# Fitting a nanobody to the helices of a mycobacterial protein

A phenylalanine sits on a helix of our target, the antibiotic biosynthesis monooxygenase family protein from Mycobacterium kansasii, with an aspartate, a glutamate and a histidine each about a turn away. What should a nanobody offer such a surface?

The target: MATLHIEHQISDIDTWLQAFSTFAPARKQAGVSETHVWQPDDDPHYVVIHLRFPTASAVSDFRTFLREHVWSTPEASPALVGTPTALVLNEVGHDSTT

The starting nanobody: QVQLQESGGGSVQAGGSLTLSCAASGYIDRNGVMGWFRQAPGKENEGVAAITSIFDYKTYADSVKGRFTISRDNAKDTVYLRMNSLKPEDTAIYYCASGKSITLSSKGYDYWGQGTQVTVSS

Predicted starting complex, target first:
């Protein structure tokens, strides 16, 4: 299991959410099992996304697809501002105490 | 190195339909792109449609949106262009191409097929 962490500025959350929804089939094809989207409490023009994948190779393939075909194409990413941060995350610690 | 072979060209009356196929062999880049281009007599090569090899992202020229559909069958390493509501202006040699980025610019494509003729008569 691996996680893709994405964050970047946006021009408009409603426009971004609409564009994000059009890639739901691509996320399903990539094997994404969990999708989480947040905004910082004090910044409505910023998004943080976590996508959970079955393997690190699936993450790498999807990140490359985003970089080469989505984020570089204004029609596919109409609310994107600046350059996204995209980190492949592996869990190195876990604390089950509540 | 990838090799590309187009098929399915021919003559059709205006308003008709054709489906072009492009069989790919050799090395196929998982993060690559397949595209259809066309060149009519006396005109420059024009991008028609393109599709990513994975995740099914597609783009079309404005002149063909709503009439043409690009698709792929990865089990057969084949890309299709379904052309509906054909017009005389669609008459051209259609080329399949392989490249690295989703673009309708011919400069983004490294490998090319030999082409197949489509003729649309009024």
């Amino acid at each position: 299991m691996a996680t893709l962490h994405i964050e970047h500025q946006i021009s408009d959350i409603d426009t971004w959410l609409q564009a994000f929804s059009t890639f739901a089939p691509a996320r399903k094809q990539a094997g994404v099992s969990e999708t989480h989207v947040w905004q910082p409490d004090d910044d409505p023009h910023y998004v943080v996304i976590h996508l959970r994948f079955p393997t690190a190779s699936a993450v790498s393939d999807f990140r490359t697809f985003l970089r080469e075909h989505v984020w570089s194409t204004p029609e596919a990413s109409p609310a994107l501002v600046g350059t996204p941060t995209a980190l492949v995350l592996n869990e190195v610690g876990h604390d089950s105490t509540t | 190195q990838v090799q590309l072979q187009e098929s399915g060209g021919g003559s059709v009356q205006a308003g008709g339909s054709l489906t072009l196929s492009c069989a790919a062999s050799g090395y196929i880049d998982r993060n690559g792109v397949m595209g259809w281009f066309r060149q009519a007599p006396g005109k420059e090569n024009e991008g028609v449609a393109a599709i990513t090899s994975i995740f099914d992202y597609k783009t079309y020229a404005d002149s063909v949106k709503g009439r043409f559909t690009i698709s792929r069958d990865n089990a057969k390493d084949t890309v299709y262009l379904r052309m509906n509501s054909l017009k005389p202006e669609d008459t051209a040699i259609y080329y399949c191409a392989s490249g690295k980025s989703i673009t309708l610019s011919s400069k983004g494509y490294d490998y090319w097929g030999q082409g197949t003729q489509v003729t649309v008569s009024s």

Every structure and outcome here is computed, with no binding experiment behind it. Residues are numbered sequentially along each chain, not by an antibody scheme. Each step mutates the best design so far, the template. We begin with a nanobody that the model cannot place on the target with confidence.

## The binding loops and the helical face

What happens when I102T puts a smaller, polar side chain in CDR3? Predicted affinity rises, and this becomes the template. The nanobody now has a defined position, with its Thr102 grazing the target's His69. So light a contact hardly explains the gain.

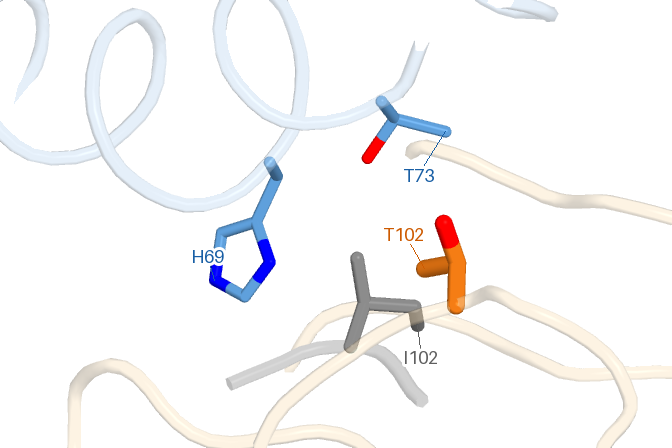
I102T beside target His69 and Thr73, with the old side chain gray, the new one orange and target residues blue. Only one of the repeated predictions is pictured each time, with dashes for its possible hydrogen bonds; a bond that most other predictions lack is treated as absent in the text.

How about R30K/V33A/T52V/I54F, spread over CDR1 and CDR2? The set is predicted to be very damaging. In the template, Arg30 forms a salt bridge with target Asp61 and Thr52 rests against target Phe65 and His69, while Val33 and Ile54 make only glancing contact. The variant has no reliable placement, and we cannot single out a culprit.

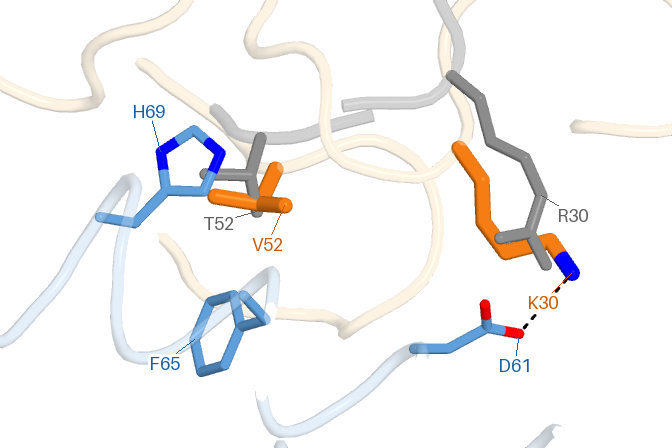
T52V and R30K with target Asp61, Phe65 and His69.

And T52V/I54F/Y57F/K100R, in CDR2 and CDR3? This design outperforms the template in silico and replaces it. Where the binder's Tyr57 meets target Phe23 and Phe65, Phe57 also reaches His69, Val70, Thr73 and Ala76, perhaps because a ring without a hydroxyl is easier to bury. Binder Val52 keeps the threonine's partners.

The binder's Phe54 takes over target Gln29 from its neighbour Phe55, adding a backbone hydrogen bond. Arg100 turns the lysine's faint contact with target Glu68 into a salt bridge, and binder Asn31 gains the backbone of target Asp61 and contact with Phe65. The mutations share the credit.

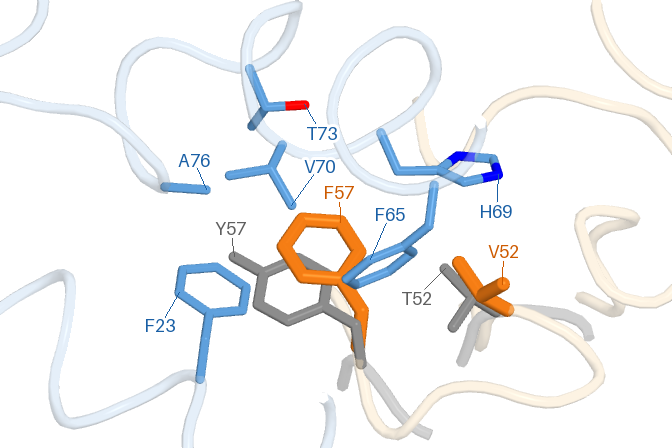
Y57F and T52V with target Phe23, Phe65, His69, Val70, Thr73 and Ala76.

## CDR2 around the target's Phe65

What do you expect from F55Y/F57I/R100T/T102L, again in CDR2 and CDR3? Predicted affinity falls steeply, and no dependable complex emerges. The template's Phe55 lies against target Asp61, Phe62 and Phe65, where an added hydroxyl may be hard to accommodate. But the binder also gives up the ring at 57 and the charge at 100, so several explanations compete.

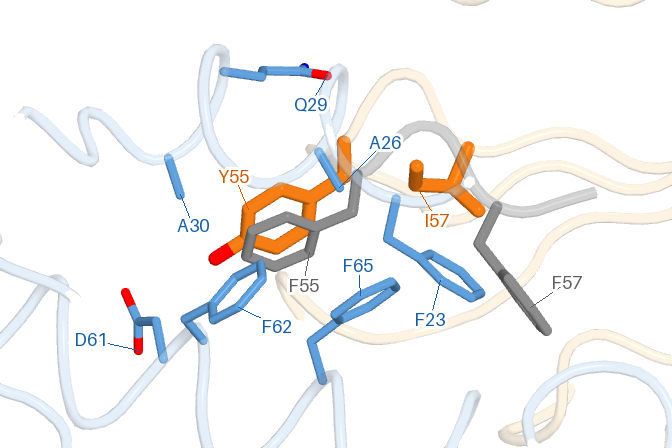
F55Y and F57I with target residues including Phe23, Asp61, Phe62 and Phe65.

With F55R/T102F, CDR2 trades a ring for a charge and CDR3 acquires a ring; what follows? Binding is far less likely, by the model. The nanobody shifts: its Arg55 leaves target Asp61 and Phe62, lies along Thr64 and Phe65, and pairs with Glu68. Its Phe102 meets target Phe23, Phe65 and His69, with a hydrogen bond between its backbone and the histidine's.

Binder Val33 and Phe57 gain contacts too, but CDR1 loses its salt bridge and hydrogen bond to target Asp61 and its contact with Thr64. The new contacts apparently do not repay those they displace.

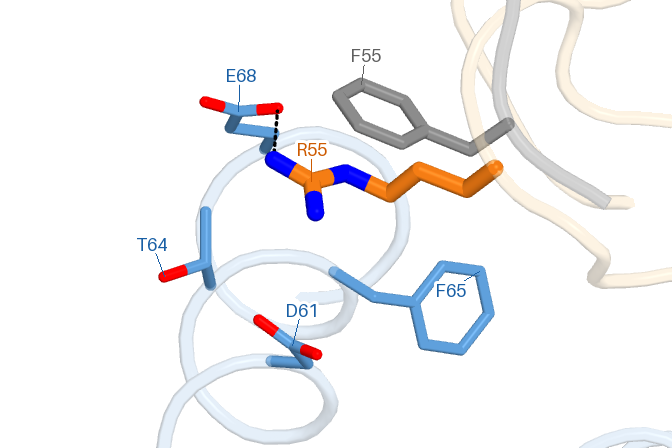
F55R with target Asp61, Thr64, Phe65 and Glu68, the old binder laid onto the new pose.

What if F55W/R100A enlarges the CDR2 ring and trims the CDR3 arginine? The design underperforms badly in silico. Binder Trp55 keeps the phenylalanine's partners and adds target Ala26 and Ala30, while Ala100 merely brushes target Glu68 and His69. The lost salt bridge could be responsible, as could crowding by the larger ring.

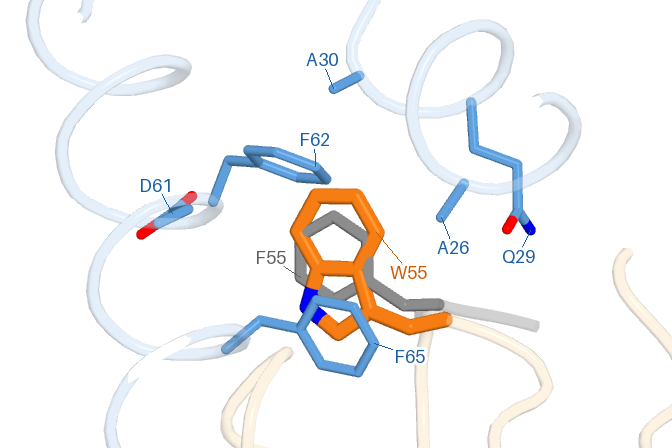
F55W with target Ala26, Gln29, Ala30, Asp61, Phe62 and Phe65.

How does CDR2 take a pair of tryptophans, V52W/F55W? Predicted affinity drops sharply, and the model cannot settle on a complex. The template's small Val52 already touches target Phe65 and His69, so there may be no room for an indole. Both designs carrying Trp55 fare poorly, though neither tests it alone.

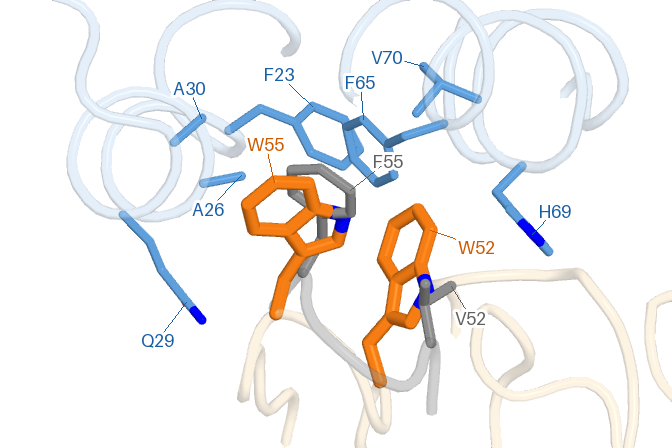
F55W and V52W with target residues including Phe23, Ala26, Phe65 and His69.

## The target's Gln29 and its acidic residues

What does F54T do on its own in CDR2? It is predicted to be severely damaging. The template's Phe54 leans on target Gln29 and makes a backbone hydrogen bond with it; with threonine, the whole placement becomes uncertain. Since threonine has the same backbone groups, the loss of the large side chain is the likelier cause.

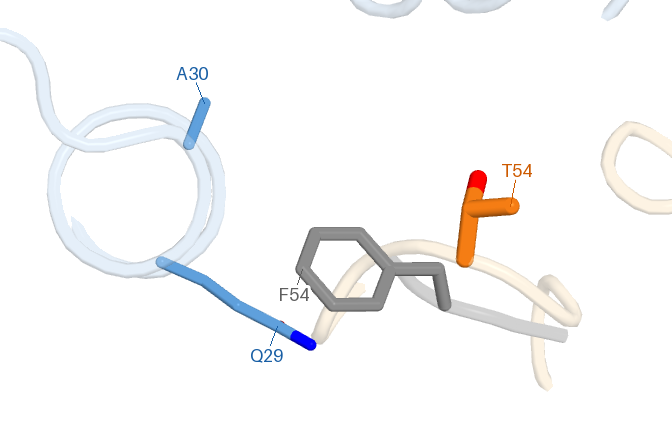
F54T with target Gln29 and Ala30.

Where does V33A/D56G/F57Y/T102I, touching every CDR, leave us? With a design much less likely to bind, by the model, and no trustworthy arrangement. The template's Asp56 has a backbone hydrogen bond with target Gln29, and glycine may loosen that turn. Binder positions 57 and 102 also revert to their starting residues, so the cause stays open.

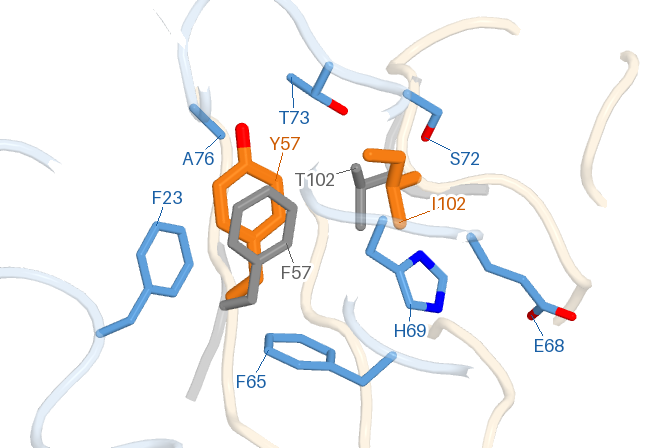
F57Y and T102I, the variant laid onto the earlier design's pose, with target residues including Phe23, Phe65, His69 and Thr73.

What about V33P/F54I/F57Y/R100K, a CDR1 proline plus three starting residues? Predicted affinity falls a long way, and the nanobody finds no convincing seat. The mutations replace the binder side chains that meet target Gln29, the patch around Phe23, and Glu68. Proline might also distort the loop.

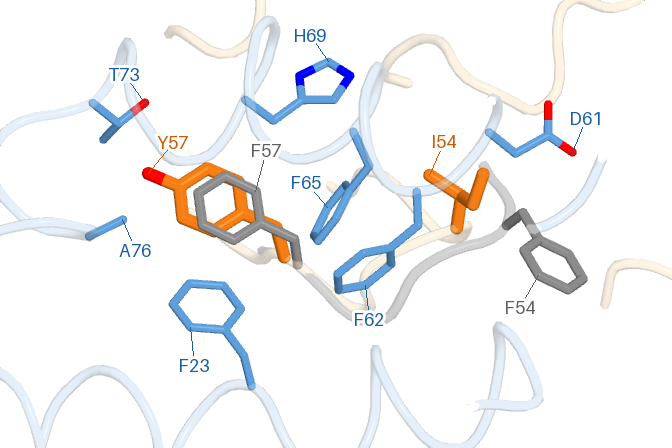
F57Y and F54I, the variant laid onto the earlier design's pose, with target residues including Phe23, Asp61, Phe65 and His69.

How does R30K/D56N fare, swapping a positive residue in CDR1 and neutralizing an acid in CDR2? The pair is predicted to be advantageous and enters the template. Binder Lys30 keeps the salt bridge to target Asp61 and also nestles against it. Binder Asn56 has no lasting contact, and the backbone hydrogen bonds from positions 54 and 56 to target Gln29 disappear.

Those bonds therefore seem dispensable. The gain may come from the lysine's fit or from carrying less negative charge toward a site with acidic residues.

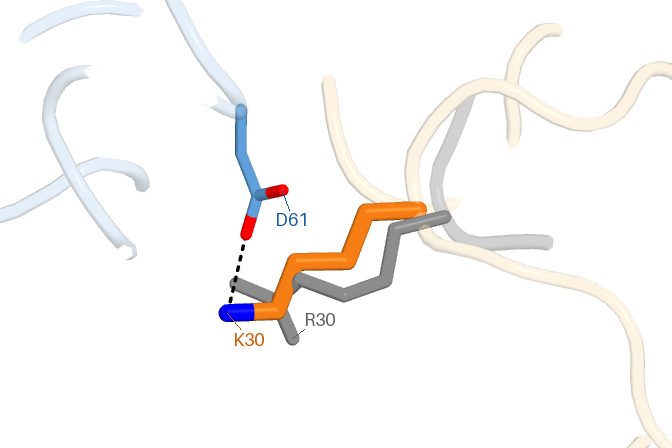
R30K with target Asp61.

## The aromatic side chains of CDR2

What happens with just F57Y/R100K, in CDR2 and CDR3? The variant underperforms the new template in silico. Binder Tyr57 keeps target Phe23 and Phe65 but lets go of His69 and Ala76, and Lys100 makes no bridge to target Glu68. Binder Asn31 picks up target His69, and Phe55 target Ala30, apparently without making up the difference. Either conservative swap could matter.

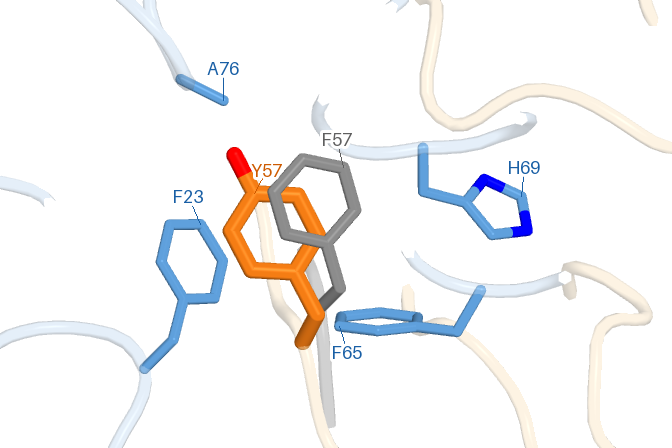
F57Y with target Phe23, Phe65, His69 and Ala76.

And if leucines stand in for two CDR2 rings, F54L/F57L? The model finds binding far less likely and offers no firm placement. Leucine is hydrophobic too, but smaller and not flat. This suggests that shape or reach matters against target Gln29, the patch around Phe23, or both.

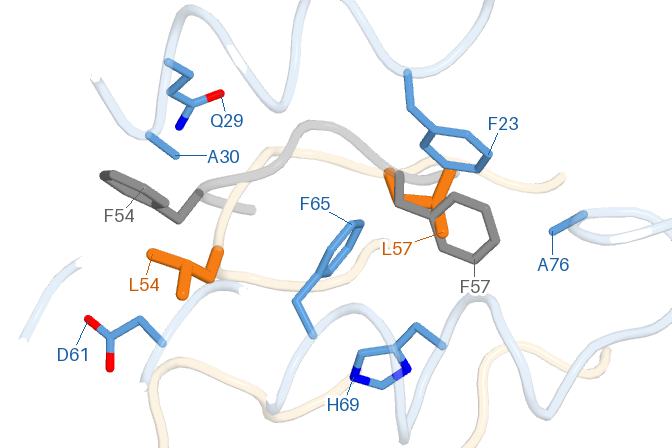
F57L and F54L with target residues including Phe23, Gln29, Phe65 and His69.

What of F55M, at the CDR2 ring between them? Predicted affinity plunges, and the complex is no longer well defined. The template's Phe55 sits among target Ala26, Asp61, Phe62 and Phe65. With the position now isolated, we can infer that a flexible chain is a poor substitute for a rigid ring beside the target's aromatics.

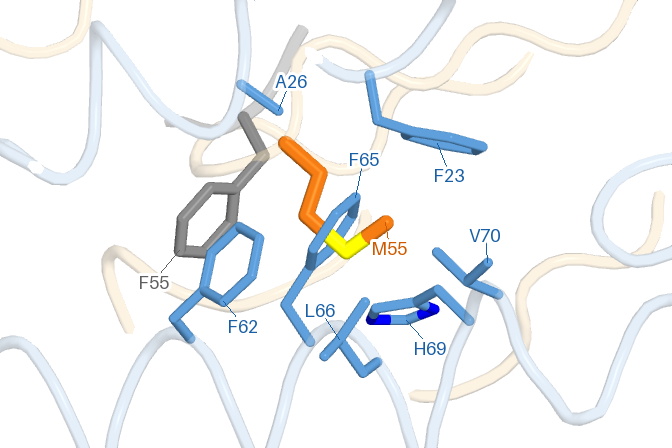
F55M, the variant laid onto the earlier design's pose, with target residues including Phe23, Ala26, Phe62 and Phe65.

How does F57N, a small amide in CDR2, compare? It is predicted to be damaging, though less so than F55M. Binder Asn57 retains target Phe65 but loses Phe23, His69 and Ala76, presumably being too short and polar to cover them. As with F57Y/R100K, binder Asn31 gains target His69 and Phe55 gains target Ala30.

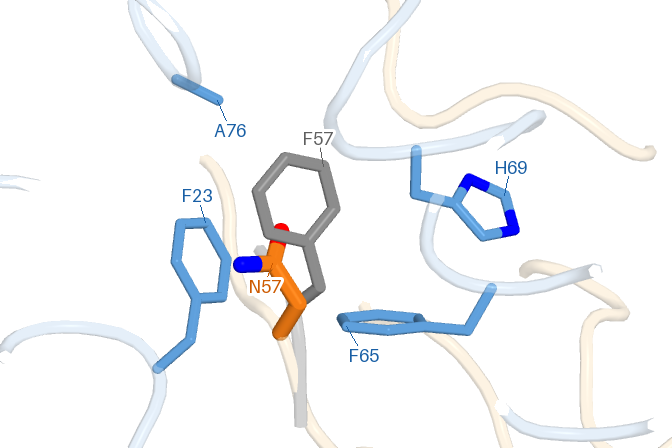
F57N with target Phe23, Phe65, His69 and Ala76.

What comes of F54I alone, restoring a starting CDR2 residue? In silico it underperforms by a wide margin. Binder Ile54 turns to target Asp61 and Phe65 instead of Gln29, while binder Phe55 picks up target Gln29 and Ala30. Together with F54T, this suggests that a smaller, beta-branched side chain cannot seat the loop as the ring does.

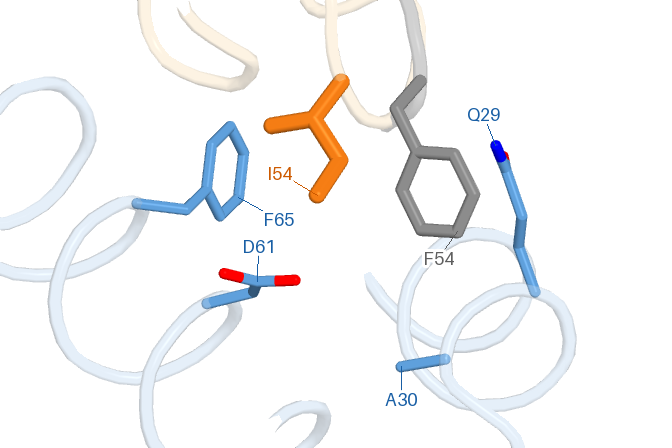
F54I with target Gln29, Ala30, Asp61 and Phe65.

## Along CDR3

What does T103V do, exchanging a hydroxyl for a methyl in CDR3? Predicted affinity rises, and the mutation is kept. Neither Thr103 nor Val103 of the binder touches the target consistently, so the contacts do not explain the result. An effect on the loop's own shape is one possibility.

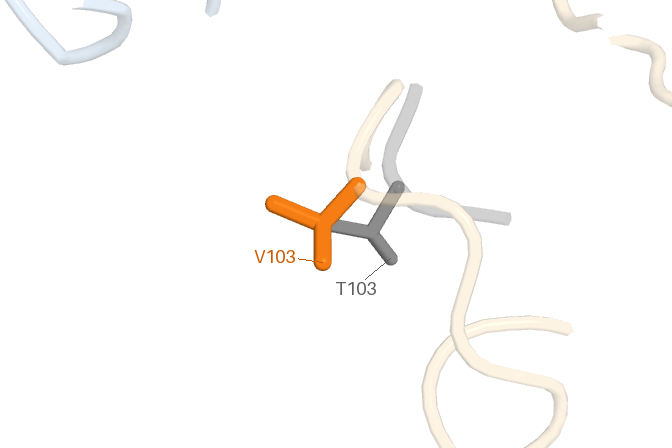
T103V, with no target residue close enough to be drawn.

## The whole interface

That design is the best overall, and by the model it is far more likely to bind than the start, with a confidently predicted interface. It carries R30K/T52V/I54F/D56N/Y57F/K100R/I102T/T103V.

Its sequence: QVQLQESGGGSVQAGGSLTLSCAASGYIDKNGVMGWFRQAPGKENEGVAAIVSFFNFKTYADSVKGRFTISRDNAKDTVYLRMNSLKPEDTAIYYCASGRSTVLSSKGYDYWGQGTQVTVSS

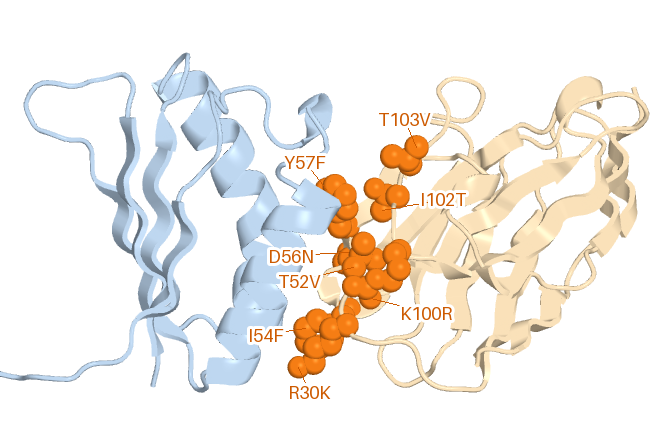
The final complex, target pale blue and binder pale orange, with side chains that differ from the start as orange spheres.

So what does this target want? The predictions favor a core of CDR2 phenylalanines: Phe54 against target Gln29, Phe55 among target Ala26, Phe62 and Phe65, and Phe57 across target Phe23, Phe65, His69 and Ala76. Single mutations support each, with the largest predicted losses at 54 and 55.

Around that core, they favor a small Val52 against target His69 and positive charges opposite the acids, Lys30 for target Asp61 and Arg100 for target Glu68, although these are tested only in combinations. The binder's Asn31, never mutated, adds hydrogen bonds along the same target helix. In CDR3, Thr102 and Val103 are preferred for reasons the contacts leave unclear.

The predictions argue against replacing the rings with smaller, flexible or polar side chains and, less certainly, against tryptophans in CDR2, changes at binder Val33 or giving up Arg100. They favor fitting rings flanked by matching charges over simply adding contacts.